The starting design is an 87-residue minibinder that lays its first and third helices against a largely helical target, the DNA mimic protein DMP19 C-terminal domain-containing protein from Eikenella.

Target sequence: MSNNMMTINQMYRMLHVWTHRIRHSDRFIERYSGAQRALLAYLSLDLLMEDDGFVLLIADGRGEHALSHETAEYLRQWGVCDTPNIIDRARALYQQHGAAIQAAAQNGSSIEELRAQFPQFDELDADYCLVSEDDFCTVCPYIRRHPVEFAELTAAAGESGSPMPPLDA

Starting binder: MTEKELYRALKEELREVIKEIKNATDIDDFLDLVDESMDIISDFADENGVDDKLLKKFKKRHSRWVQFYAYERFGVVIDDLEDLLED

Helix 1 faces target acids including D51, D52 and E123, while helix 3 runs past the target's E133, E50 and L47. All structures and binding effects here are computed and would need testing in the laboratory.

## Positions 7 and 67

What comes of changing the binder's Y to P at position 7 and Q to E at position 67? The variant scores below the starting design. Proline keeps the tyrosine's packing against target A126 and C129, but binder R8 loses its salt bridge to target E123, perhaps because proline distorts helix 1. Position 67 only grazes the target either way.

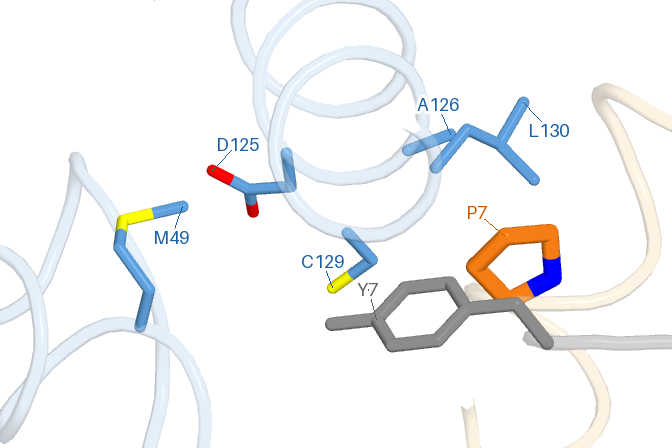
Y to P at position 7 near target A126, C129 and L130, with the old side chain gray, the new one orange and target residues blue. These views use one predicted model apiece and draw its polar contacts as dashes; the text counts only contacts that most of the models share.

## Positions 14 and 61

How does L to H at position 14 fare with R to L at position 61? The pair is predicted to stabilize the complex and becomes the running best. Position 14 remains peripheral. Leucine 61 gives up a salt bridge to target E50 and a backbone hydrogen bond to M49, but still packs against C129. A nonpolar side chain may suit that spot, though neither mutation is tested alone.

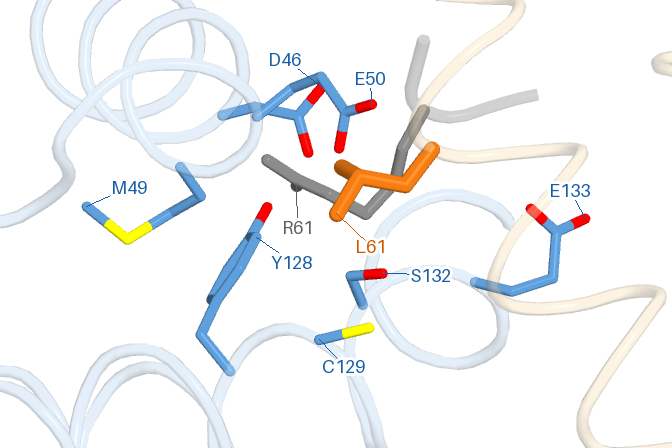
R to L at position 61, with target M49, E50 and C129.

## Positions 60 and 82

What about K to R at position 60 with E to D at position 82? The variant scores level with the running best and is set aside. Arginine preserves the salt bridge to target E133, while the shorter aspartate drops a hydrogen bond to target N9.

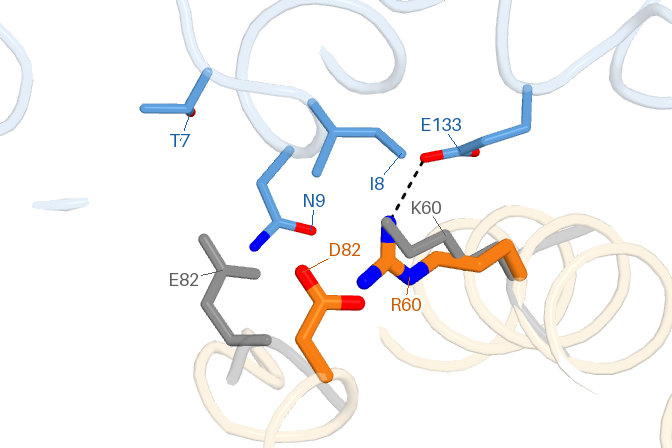
K to R at position 60 and E to D at position 82, with target E133 and N9.

## Positions 3 and 11

Where do E to M at position 3 and K to E at position 11 lead? The modelled interface deteriorates sharply, leaving no reliable pose. Binder E3 had rested on target L130, and K11 had hydrogen-bonded to the backbone of target E50 and D51. Glutamate cannot donate those bonds and is probably repelled by these acids.

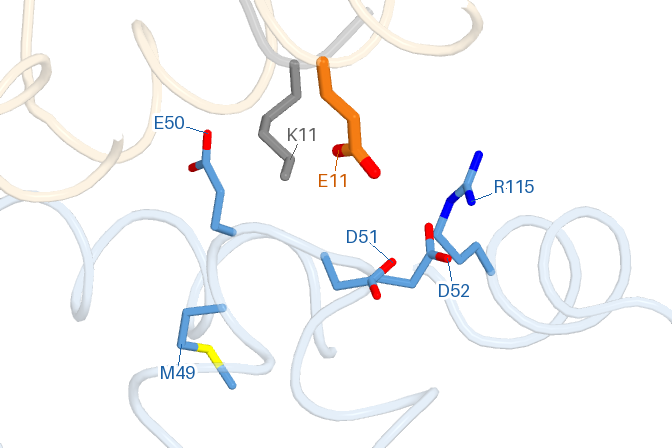
K to E at position 11, laid onto the earlier pose beside target E50, D51 and D52.

## Positions 18 and 60

Does I to K at position 18, with K to N at position 60, make a difference? The prediction hardly moves, so the running best stays. Lysine 18 replaces packing on target E50 with a salt bridge and a backbone hydrogen bond, while asparagine 60 trades the salt bridge to target E133 for a hydrogen bond. Gains and losses may cancel.

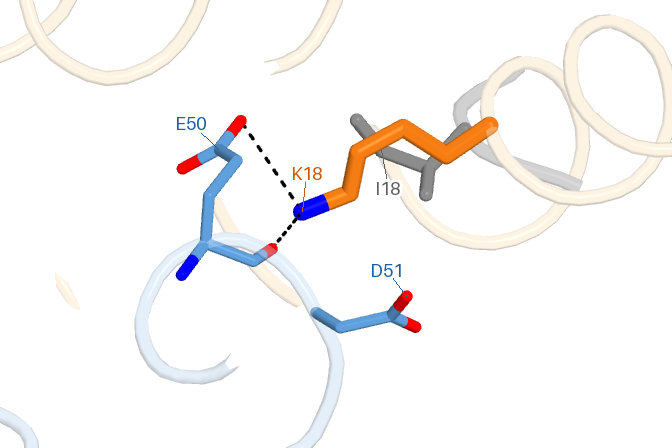
I to K at position 18, with target E50 and D51.

## Positions 7 and 8

What follows from Y to R at position 7 and R to L at position 8? They are predicted to destabilize the complex greatly. In the running best, binder Y7 packs against target D125, A126 and C129 and hydrogen-bonds to the M49 backbone. Arginine abandons that site for target D127 and L130, and leucine 8 cannot keep the salt bridge to target E123.

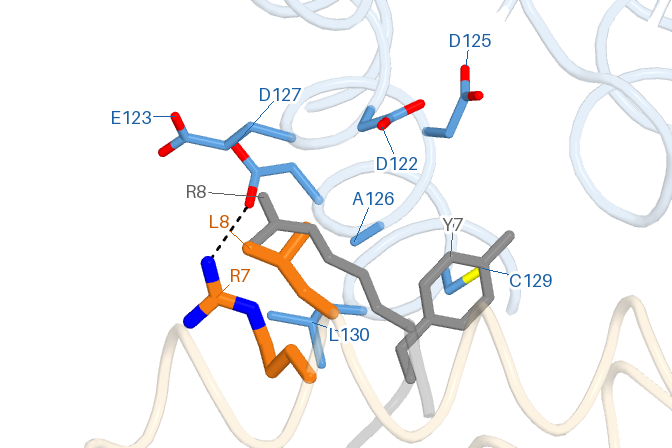
Y to R at position 7 and R to L at position 8, with target E123, A126, D127 and C129.

## Positions 60 and 64

How do K to Y at position 60 and R to A at position 64 turn out? The variant scores far below the running best and cannot be placed with confidence. Both original side chains paired with target E133, and binder R64 also bridged to target D46 and packed against Y12 and F136. Neither replacement can form a salt bridge.

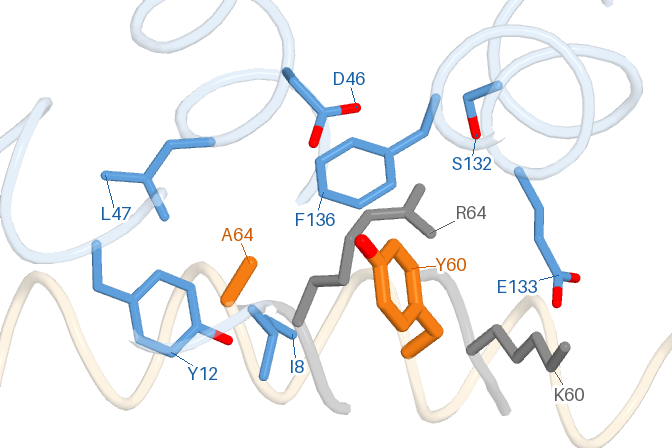
K to Y at position 60 and R to A at position 64, with target D46, E133 and F136.

## Positions 18 and 72

What is the effect of I to Y at position 18 and E to N at position 72? The modelled interface deteriorates. Tyrosine adds a hydrogen bond to target E50, and asparagine retains the contacts with target H16, so the local chemistry does not explain the decline. Elsewhere, binder Y7 and R64 each lose some packing.

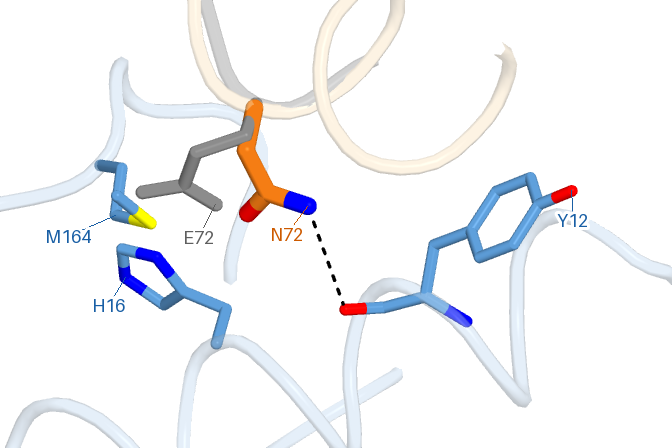
E to N at position 72, with target Y12, H16 and M164.

## Positions 11 and 68

Does K to R at position 11, with F to A at position 68, help or hurt? The variant scores far below the running best. Arginine keeps the lysine's backbone hydrogen bonds and adds one to target M49. Alanine, however, barely reaches target L47, where phenylalanine packed against Y12, L15 and L47. That emptied hydrophobic patch is the likelier cause.

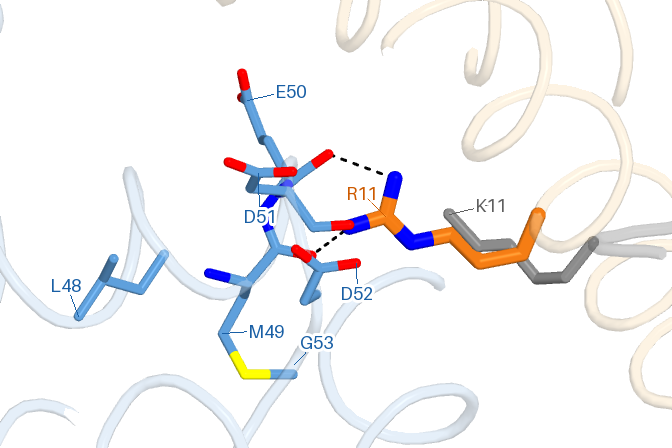
K to R at position 11, with target M49, E50 and D51.

## Positions 15 and 64

What happens with R to H at position 15 and R to L at position 64? The modelled interface deteriorates severely, and no dependable pose emerges. Binder R15 had paired with target D52, and R64 with target D46 and E133. Leucine and a mostly neutral histidine are probably poor partners for those acids.

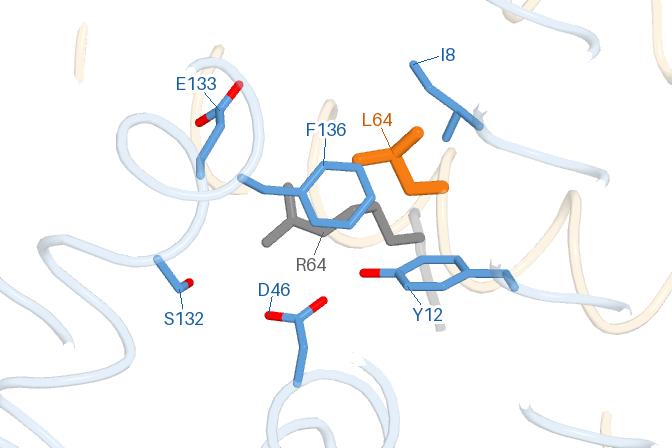
R to L at position 64, with target D46, E133 and F136.

## Positions 65 and 77

How does W to Y at position 65 combine with V to E at position 77? The modelled interface improves, and both mutations join the running best. Tyrosine keeps the tryptophan's packing on target L47 and E50 with a smaller ring. In the binder's loop, glutamate 77 exchanges packing on target N9 for a salt bridge to R13. That charge pairing may help, although contacts shift elsewhere too.

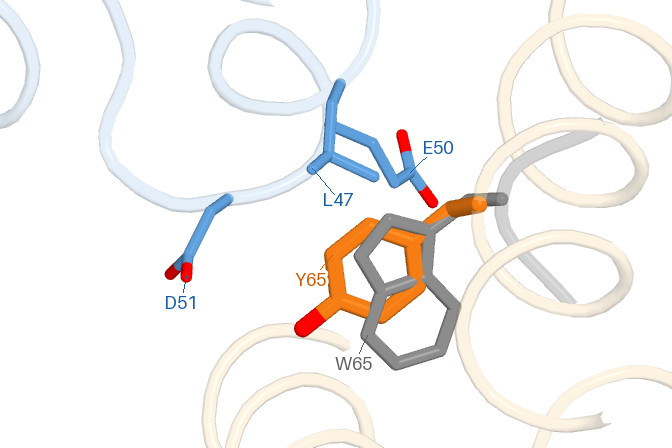
W to Y at position 65, with target L47, E50 and D51.

## Positions 15 and 78

What results from R to D at position 15 and I to M at position 78? They are predicted to destabilize the complex heavily, and the pose becomes uncertain. Binder I78 only brushed target N9. The stronger suspect is aspartate 15, which replaces the salt bridge to target D52 with a like charge.

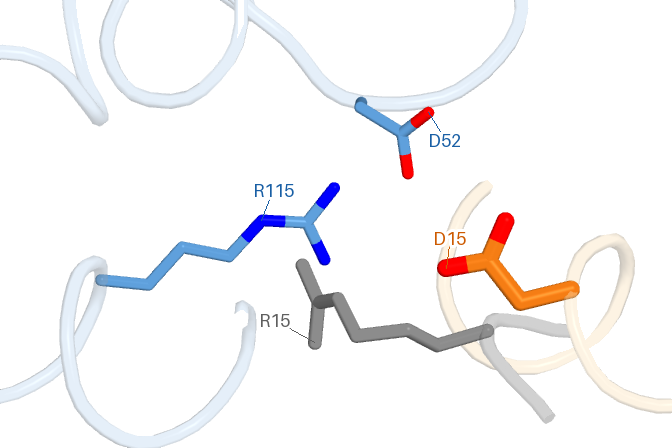
R to D at position 15, with target D52 and R115.

## Positions 57 and 64

What if K becomes E at position 57 and R becomes K at position 64? The variant scores far below the running best. Glutamate 57 loses its backbone hydrogen bond to target L130 and, despite new hydrogen bonds, sits near the like-charged E133. Lysine 64 still pairs with target D46 but loses E133 and S132, suggesting that arginine's broad tip matters alongside its charge.

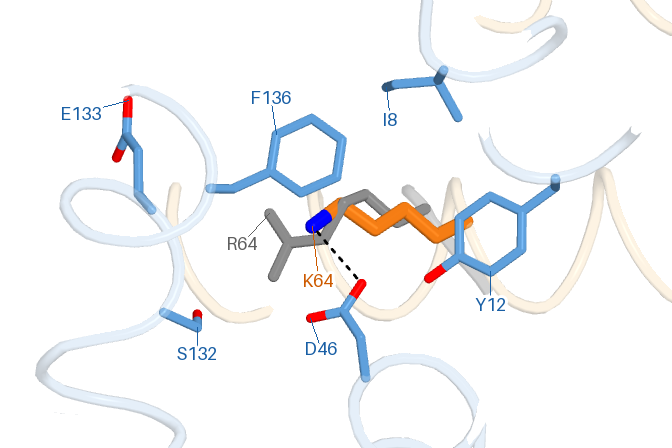
R to K at position 64, with target D46, S132 and E133.

## Positions 15 and 75

How does R to H at position 15 do alongside G to D at position 75? The modelled interface deteriorates greatly, and the binder shifts. Histidine hydrogen-bonds to target D52 and E112, but the salt bridge is gone. Aspartate 75 finds no stable partner and may strain a loop that suited glycine.

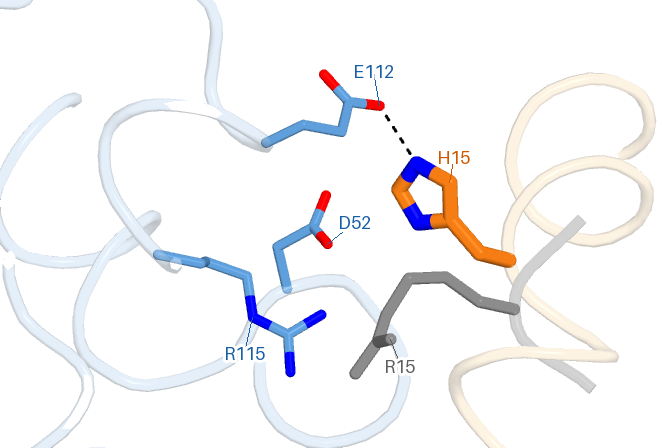
R to H at position 15, with target D52, E112 and R115.

## Positions 8 and 60

What do R to N at position 8 and K to R at position 60 bring? The variant scores about even with the running best and is not kept. Asparagine forfeits the salt bridge to target E123, while arginine 60 gains one to target E133. The first bridge may be dispensable, or the second may compensate.

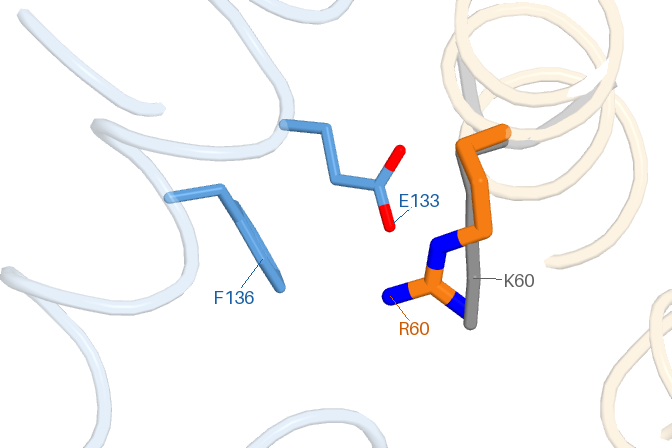
K to R at position 60, with target E133 and F136.

## Positions 7 and 86

How do Y to E at position 7 and E to D at position 86 compare? They are predicted to destabilize the complex severely, leaving no trustworthy pose. Binder E86 had no steady target contact, which points toward position 7. There, a negative charge near target D125 replaces a ring that packed against A126 and C129.

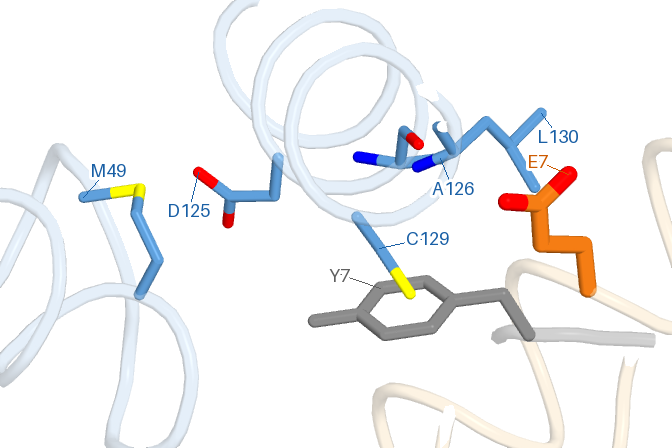
Y to E at position 7, laid onto the earlier pose beside target D125, A126 and C129.

## What this target wants

The best design overall carries L to H at position 14, R to L at position 61, W to Y at position 65 and V to E at position 77. It scores above the start, with a confidently predicted interface.

Final binder: MTEKELYRALKEEHREVIKEIKNATDIDDFLDLVDESMDIISDFADENGVDDKLLKKFKKLHSRYVQFYAYERFGVEIDDLEDLLED

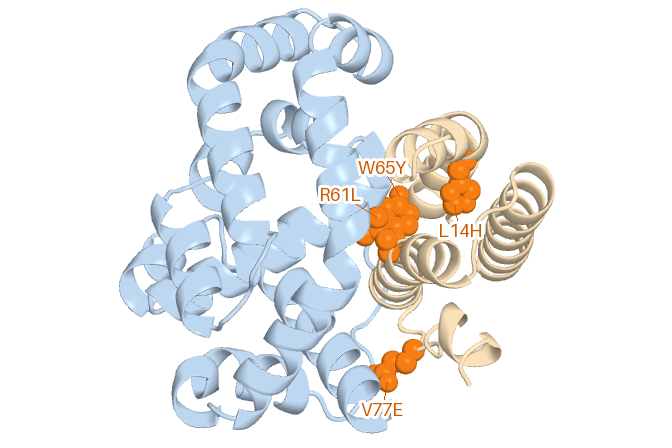
The final complex, with the target pale blue, the binder pale orange and side chains that differ from the start as orange spheres.

Because mutations come in pairs, each position's role is inferred. The predictions favor positive side chains facing the target's acids: binder K11 at target E50 and D51, binder R15 at target D52, and binder R64 between target D46 and E133. They also favor aromatic packing, with binder Y7 on target A126 and C129, and binder F68 on target Y12, L15 and L47.

The better-scoring combinations put leucine at binder position 61, tyrosine at 65 and an acid at 77, opposite target R13, while position 60 appears to accept several polar residues. The predictions argue against acids at binder positions 7, 11, 15 and 57, against removing the rings at 7 and 68, and against replacing the arginines at 15 and 64.